Scientist: The target is the bacterial ribonuclease VapC: MYLVDTDVISEARKGADGNAGVQSFFAQAARSQAQLYLSAITIGELRQGVERIRHRGDRMQAQRLERWLLRLTVAYADRILPLDEETAQVWGRLRVPNPENPLEKQIAATALIHELTVVTRNVDHLAPTGVRVVNPFT

The starting design is a 73-residue minibinder: MYEDLTPEQQALFDRAMNRLAKNPEFQEMLFTDLEGFLSKEDEVMDEFLAKGVSDYETALEISEEIFQKYLNR

In silico complex, binder last:
């Protein structure tokens, strides 16, 4: 069971123009019926991306990506994992003694609580947390 | 596009898309083919406008037909 990080989703959206390893990961996940999860933090990062595009004036692209984000949140409604109190406690523990990479450590805390493997490019940022990680870009 | 639909048509469109979102092949498309997904949504909305869609069963049938052709390609 996998927790898919923002960088992987952003690459996957490129379709055939995207990274072949990322495309292969999703094809294999579909064939094996693997359970894919998202963090609520990832939803927030995707929304930030939409709003950056809107702010720079590309309103048509912002509307297109906003429609996609709405469908994603409906399709995965039962698989978007919150940063709840229990997860936040784990997140706090992961930031001592080293406070660096707090957003990545939120993802790690979510994955640890739910026993998920994180799918991301940023293996080195997560390695100290003990979470299982896969980098599909390779 | 979406803004060209009446509020009633917008509700029917969103309801039909939400129903399709329970299909695993639809969910895979959201992750792996944004342009294909958006293109098929545009086709559904164009068909809603052309036919004056006003009921959910028609909205869902049109939506399923358009997305199923893509999924069966």
């Amino acid at each position: 069971m996998y927790l898919v990080d923002t960088d992987v989703i952003s690459e996957a959206r490129k379709g055939a123009d995207g990274n072949a390893g990322v495309q292969s990961f999703f094809a294999q996940a579909a064939r094996s019926q693997a359970q894919l999860y998202l963090s609520a933090i990832t939803i927030g990062e995707l929304r930030q991306g939409v709003e950056r595009i809107r702010h720079r004036g590309d309103r048509m692209q912002a509307q297109r990506l906003e429609r996609w984000l709405l469908r994603l949140t409906v399709a995965y409604a039962d698989r978007i994992l919150p940063l709840d109190e229990e997860t936040a406690q784990v997140w706090g523990r992961l930031r001592v003694p080293n406070p660096e990479n707090p957003l990545e450590k939120q993802i790690a805390a979510t994955a640890l609580i739910h026993e998920l493997t994180v799918v991301t490019r940023n293996v080195d940022h997560l390695a100290p947390t003990g979470v299982r990680v896969v980098n599909p870009f390779t | 596009m979406y803004e060209d639909l009446t509020p009633e048509q917008q509700a029917l469109f969103d309801r039909a898309m939400n129903r399709l979102a329970k299909n695993p092949e639809f969910q895979e498309m959201l992750f792996t083919d944004l342009e294909g997904f958006l293109s098929k949504e545009d086709e559904v909305m164009d068909e809603f406008l052309a036919k004056g869609v006003s009921d959910y069963e028609t909205a869902l049938e049109i939506s399923e037909e358009i997305f199923q052709k893509y999924l069966n390609r």

Where do they meet?

Colleague: Mostly on target helices. The binder's F31 sits among the target's I9, F26, L36, L38, L72 and Y76, and its L34 and F37 lie against W68. Binder acids pair with the target's R64, R67 and R71. All structures and binding effects here are computed predictions, with no experimental measurements behind them.

Scientist: Each mutant builds on the baseline, the best design so far. The binder's L38 rests against the target's R64. Does L38→V raise binding?

Colleague: It doesn't; predicted binding is flat, so the baseline stays. Valine still reaches R64, which suggests leucine's extra length is dispensable.

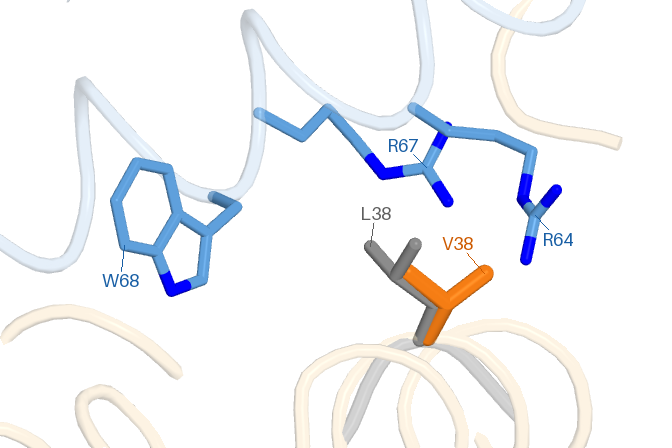
L38→V near the target's R64, R67 and W68, with the old side chain gray, the new one orange and target residues blue. These views use one predicted model apiece and draw its polar contacts as dashes; the text follows the consensus of the predictions, so the two can differ.

Scientist: D14 forms a salt bridge with the target's R71, and N18 touches its V74. What's expected of D14→L + N18→L?

Colleague: Likely far weaker binding, with no reliable placement on the target. Leucine cannot pair with arginine's charge, though either swap could be responsible.

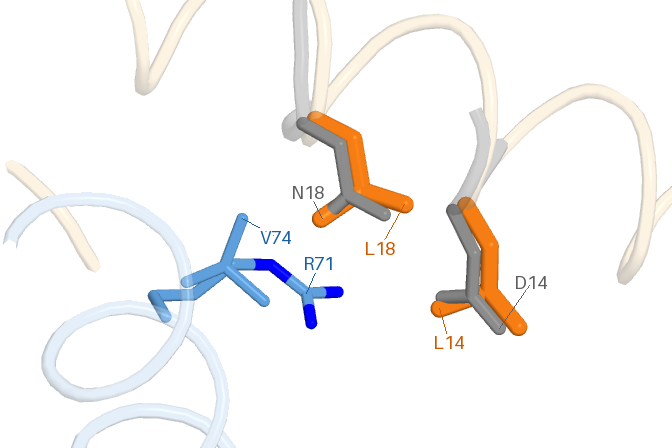
D14→L + N18→L beside the target's R71 and V74.

Scientist: E28 just grazes the target's A30. Is E28→Q bad news?

Colleague: No, the prediction is neutral, and the swap isn't kept. Glutamine only brushes the target's F26, A27 and A30, so the charge seems to matter little.

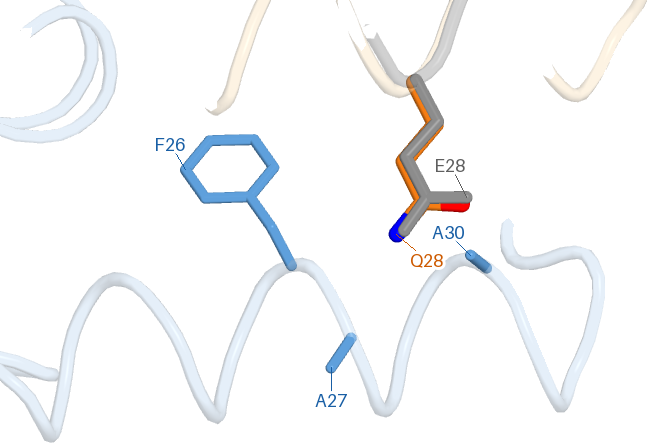
E28→Q beside the target's F26, A27 and A30.

Scientist: D33 skims the target's A12, while E41 pairs with its R67 and R71. Does D33→E + E41→V strengthen binding?

Colleague: It doesn't; predicted binding drops sharply, and the complex is uncertain. Removing the acid between those arginines is the likelier cause, but it isn't tested alone.

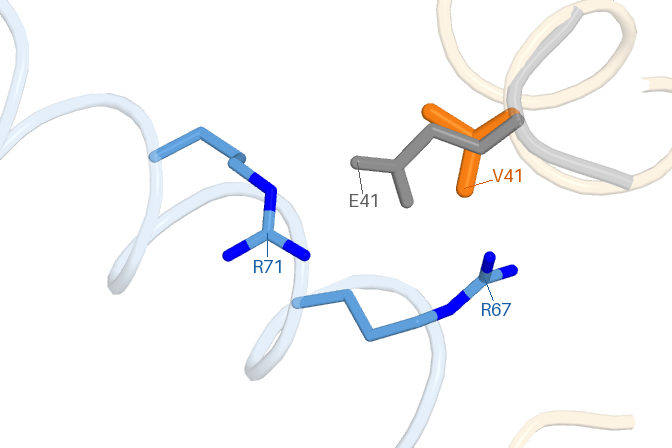
E41→V, overlaid on the baseline's pose, with the target's R67 and R71.

Scientist: M17 leans on the target's R71, and E28 still hardly reaches A30. How should M17→L + E28→Q compare?

Colleague: Binding likely improves, making this the baseline. L17 keeps the R71 contact. Q28 meets A30 and hydrogen-bonds to the backbone of the target's F26, while F31 gains a backbone hydrogen bond with the target's R13. E28→Q was neutral alone, so leucine or the combination probably helps.

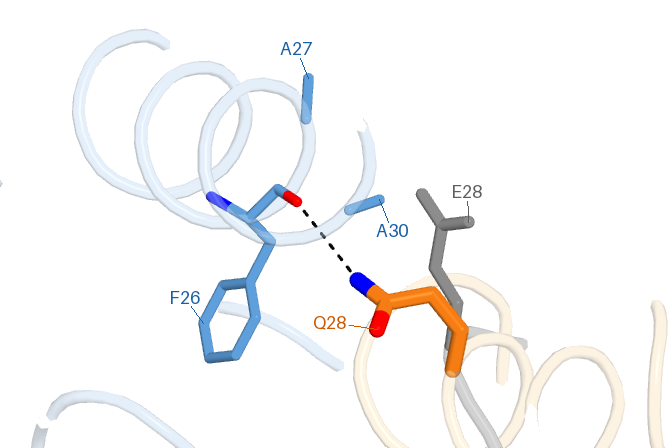
E28→Q in the double mutant, with the target's F26, A27 and A30.

Scientist: N18 now hydrogen-bonds to the target's R71 besides touching V74, and E35 pairs with its R64. Does N18→F + E35→Y hurt?

Colleague: Yes, binding is predicted to suffer. F18 keeps only V74, and Y35 merely grazes the target's R13 and Q61. The rings apparently don't repay the lost polar bonds.

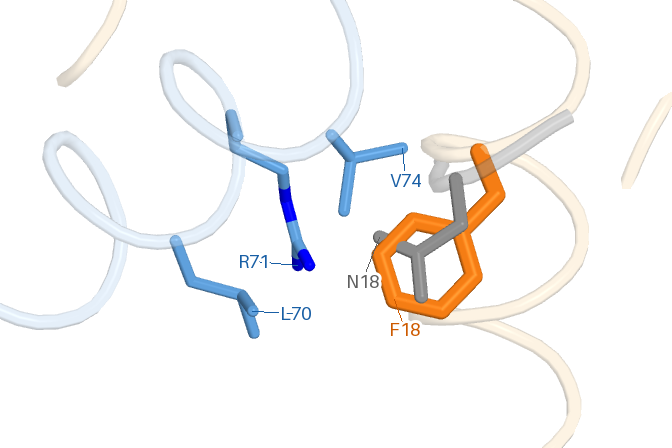
N18→F near the target's L70, R71 and V74.

Scientist: L17 lies against the target's R71, which the binder's F26 scarcely reaches. Does L17→Q + F26→W raise binding?

Colleague: It doesn't; it lowers it in the prediction. Both new residues touch R71, but F31 loses its backbone bond to the target's R13. Arginine's hydrocarbon stem may prefer a nonpolar neighbor at 17, though tryptophan could also be at fault.

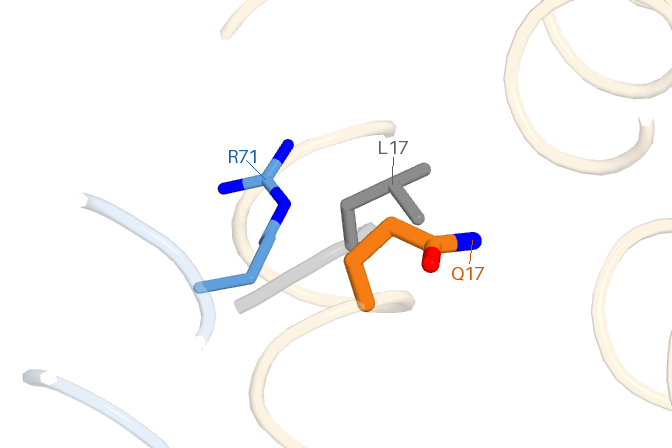
L17→Q beside the target's R71.

Scientist: L38 contacts the target's R64, and K40 has no lasting partner. What's the forecast for L38→V + K40→Q?

Colleague: Likely stronger binding, and both swaps carry forward. V38 keeps R64, Q40 stays unengaged, and Q28 now nestles against the target's F26. Valine alone was neutral on the earlier baseline. Shedding a positive charge might suit this arginine-rich site, but the contacts don't settle it.

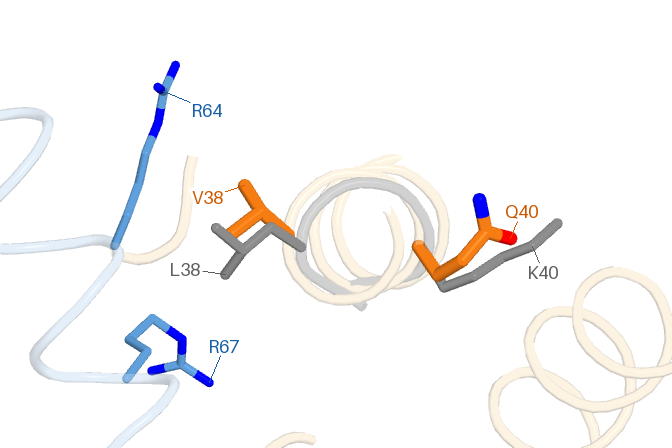
L38→V + K40→Q with the target's R64 and R67.

Scientist: N18 holds the target's R71 and V74, and T32 touches its F26. Is N18→L + T32→I trouble?

Colleague: Yes, predicted binding suffers badly, with no dependable arrangement. Leucine cannot make asparagine's hydrogen bond, and isoleucine may crowd position 32; their effects can't be separated.

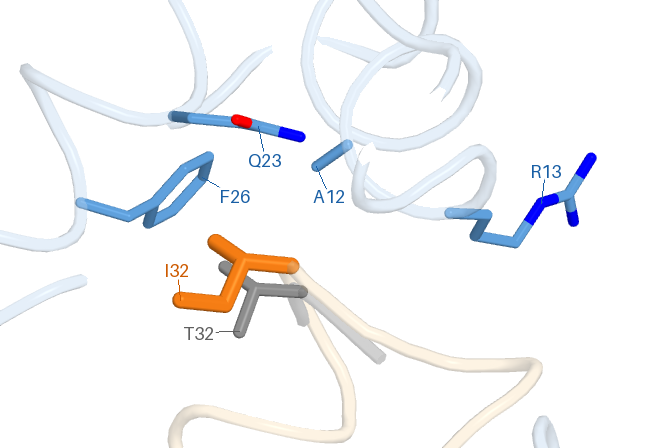
T32→I near the target's A12, R13, Q23 and F26.

Scientist: Take N18 again, plus F31 in the target's hydrophobic pocket and L34 against its R13, L65 and W68. Does N18→V + F31→D + L34→E improve binding?

Colleague: It doesn't; expected binding plunges, and the binder finds no convincing position. Burying acids against nonpolar side chains is probably costly, on top of losing N18's hydrogen bond.

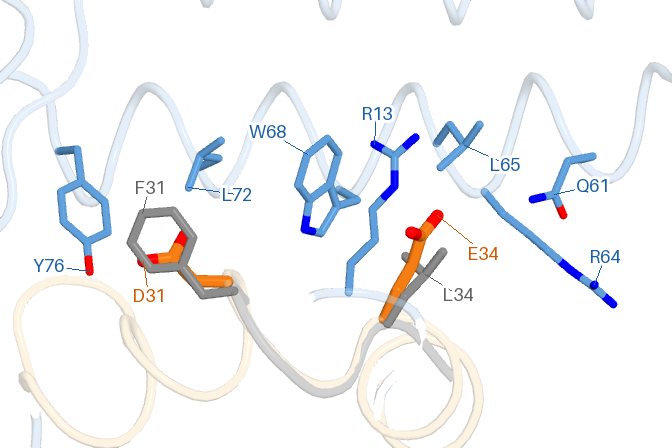
F31→D + L34→E, overlaid on the baseline's pose, with the target's R13, L65, W68, L72 and Y76.

Scientist: A21 touches the target's A75, and L34 its R13, L65 and W68. What should A21→Y + L34→D do?

Colleague: Likely impair binding severely. Y21 meets R71 instead of A75. D34 gains a salt bridge to R13 but loses L65, W68 and the backbone bond to R13. The charge pair apparently can't offset those losses, though tyrosine may contribute.

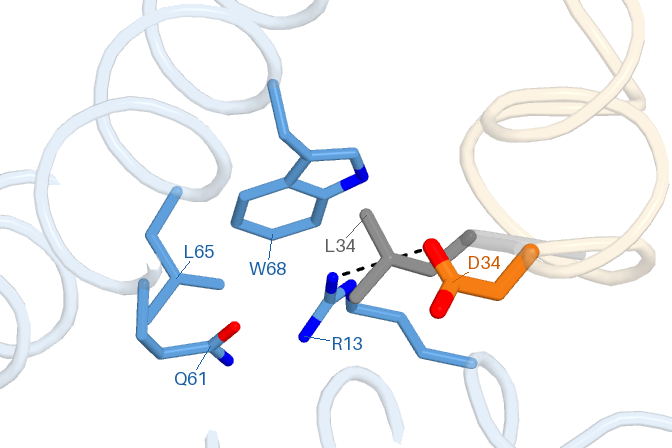
L34→D among the target's R13, Q61, L65 and W68.

Scientist: Q27 contacts the target's Y76, F31 fills the pocket, and T32 meets the target's F26. Is Q27→M + F31→V + T32→L bad for binding?

Colleague: Yes, very, by prediction. M27 adds A75 and a backbone hydrogen bond with Y76, and L32 keeps F26. But V31 retains only the target's F26 and Y76, and Q28 loses its hold on F26. Valine is plausibly too short for the pocket, though three things change together.

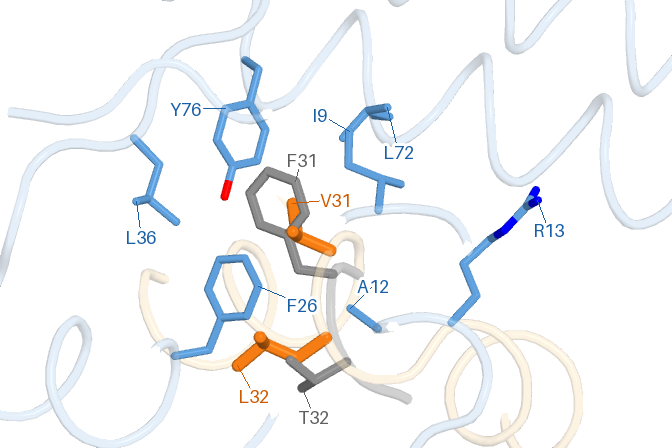
F31→V + T32→L with the target's I9, F26, L36, L72 and Y76.

Scientist: F13 lies on the target's R67, and F37 on its R67, W68 and R71. Does F13→Y + F37→H raise binding?

Colleague: It doesn't; modelled binding falls. Y13 keeps R67, while H37 lets it go. A smaller, more polar ring may cover this patch less well, though the tyrosine isn't ruled out.

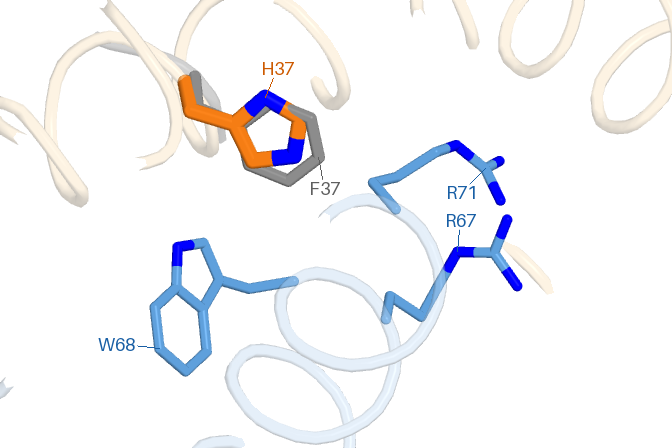
F37→H against the target's R67, W68 and R71.

Scientist: With F37 on those same residues, what's expected of F37→W?

Colleague: Likely comparable binding, so phenylalanine stays. Tryptophan also reaches the target's R64, and T32 gains a backbone bond with G15. However, Q28 loses its contacts and E35 approaches the target's like-charged D17, so gains and losses may cancel.

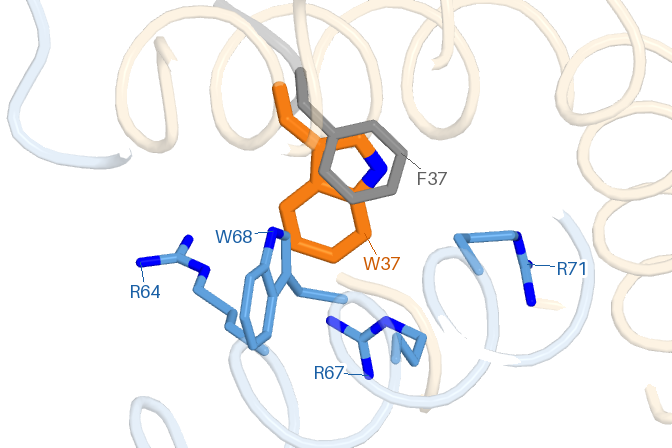
F37→W with the target's R64, R67, W68 and R71.

Scientist: L34 touches the target's R13, L65 and W68, with a backbone bond to R13. Is L34→Q bad news?

Colleague: Yes, predicted binding suffers heavily. Glutamine keeps touching R13 and W68 but loses L65 and the backbone bond, and the binder's Y2, A21 and Q28 lose contacts too. This lone swap suggests 34 needs a hydrophobic side chain, consistent with both acidic mutants.

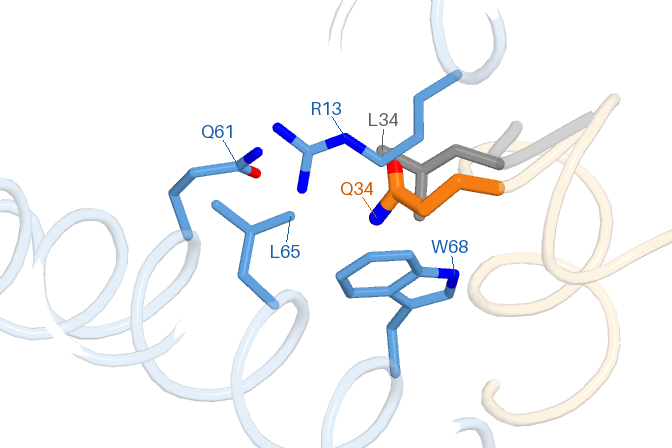
L34→Q among the target's R13, Q61, L65 and W68.

Scientist: Q27 meets the target's Y76, T32 its F26, and E41 its R67 and R71. Does Q27→I + T32→W + E41→D help?

Colleague: It doesn't; computed binding is far weaker, and no trustworthy complex emerges. Tryptophan may be too bulky, or aspartate too short to span both arginines.

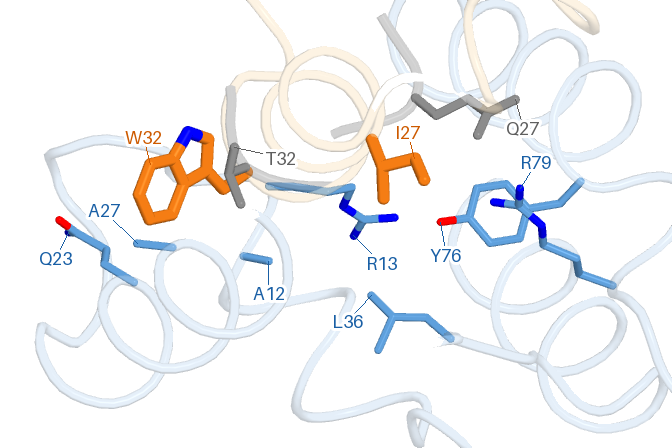
Q27→I + T32→W near the target's A12, R13, Q23, Y76 and R79.

Scientist: L17 and F37 both lie on the target's R71, with F37 also covering R67 and W68. What's the outlook for L17→N + F37→E?

Colleague: Likely much poorer binding, with the docking left in doubt. Despite the nearby positive charge, these positions seem to need nonpolar surface against tryptophan and the arginine stems.

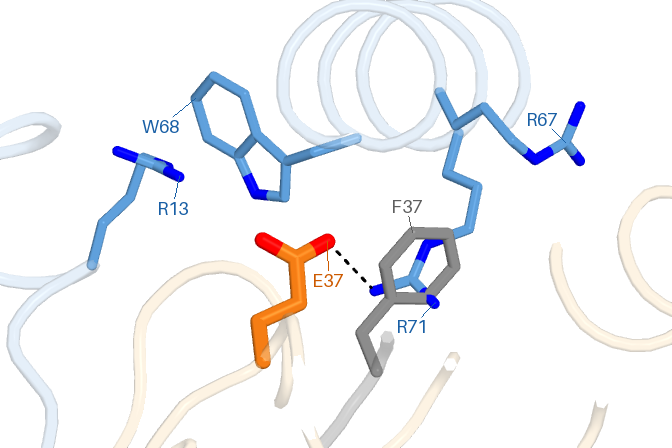
F37→E with the target's R13, R67, W68 and R71.

Scientist: F31 contacts the target's I9, F26, L36, L38, L72 and Y76. Does F31→M hurt?

Colleague: No, good news: predicted binding rises, and this becomes the baseline. Methionine keeps all of those except L36, along with the backbone bond to R13, while Q28 slips off the target's A30. The contacts alone don't explain the gain. Perhaps a flexible hydrophobic chain fits better than a rigid ring while reaching farther than valine.

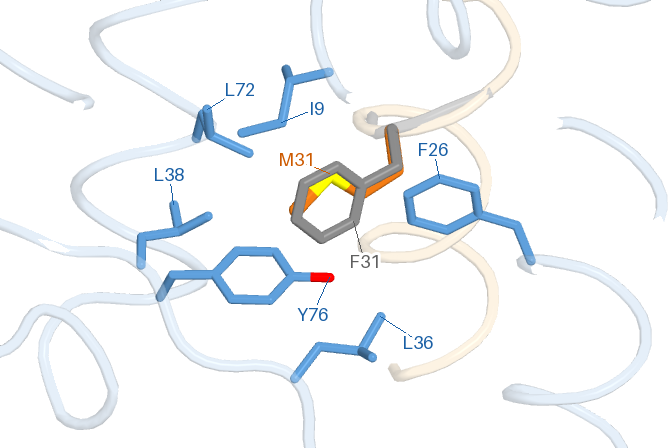
F31→M amid the target's I9, F26, L36, L38, L72 and Y76.

Scientist: L17 touches the target's R71, V38 its R64, and K22 nothing consistently. Does L17→I + K22→F + V38→I raise binding?

Colleague: It does in the prediction, and all three are kept. The isoleucines keep the same partners, and F22 makes no stable contact. Subtler packing or losing another lysine might help, but no single swap can take the credit.

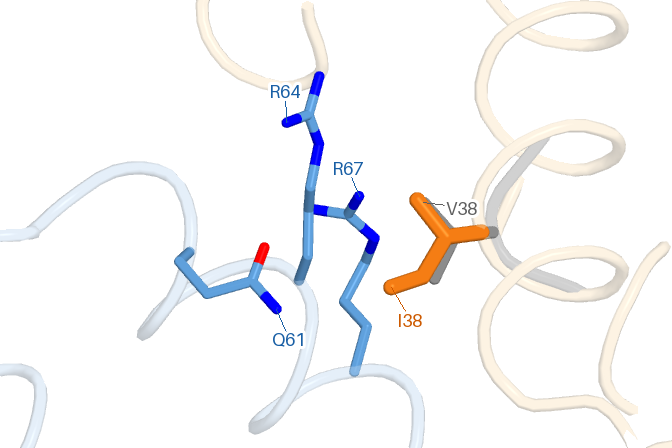
V38→I near the target's Q61, R64 and R67.

Scientist: Which design is best overall?

Colleague: That last one, with a confidently modelled interface and far stronger predicted binding than the start. It carries M17→I + K22→F + E28→Q + F31→M + L38→I + K40→Q.

Its sequence is: MYEDLTPEQQALFDRAINRLAFNPEFQQMLMTDLEGFISQEDEVMDEFLAKGVSDYETALEISEEIFQKYLNR

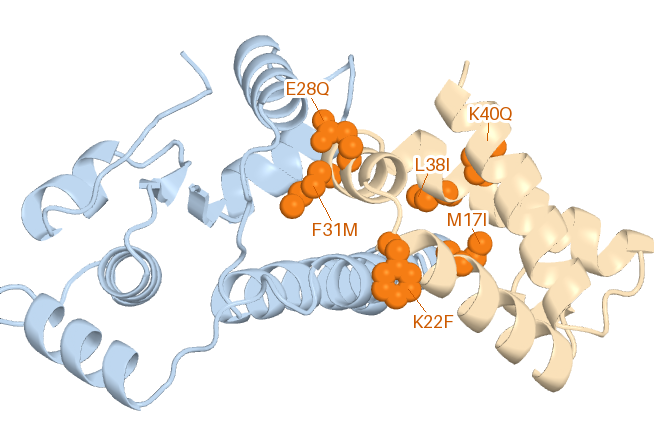
The final complex, with the target pale blue, the binder pale orange and side chains changed from the start as orange spheres.

Scientist: What does this target want from a binder?

Colleague: The predictions favor a hydrophobic center: methionine at 31 in the pocket, leucines at 30 and 34 beside the target's W68, and a large aromatic at 37. Aliphatic residues at 17 and 38 suit the target's R71 and R64. Around these, they favor D14, E41 and D42 pairing with the target's arginines, and hydrogen bonds from N18, Q27 and Q28.

They argue against polar or acidic residues at 17, 34 and 37, short ones at 31, enlarging T32, and replacing N18 or E41. The clearest evidence is for methionine at 31 and leucine at 34; most of the rest comes from combined swaps or modelled contacts alone.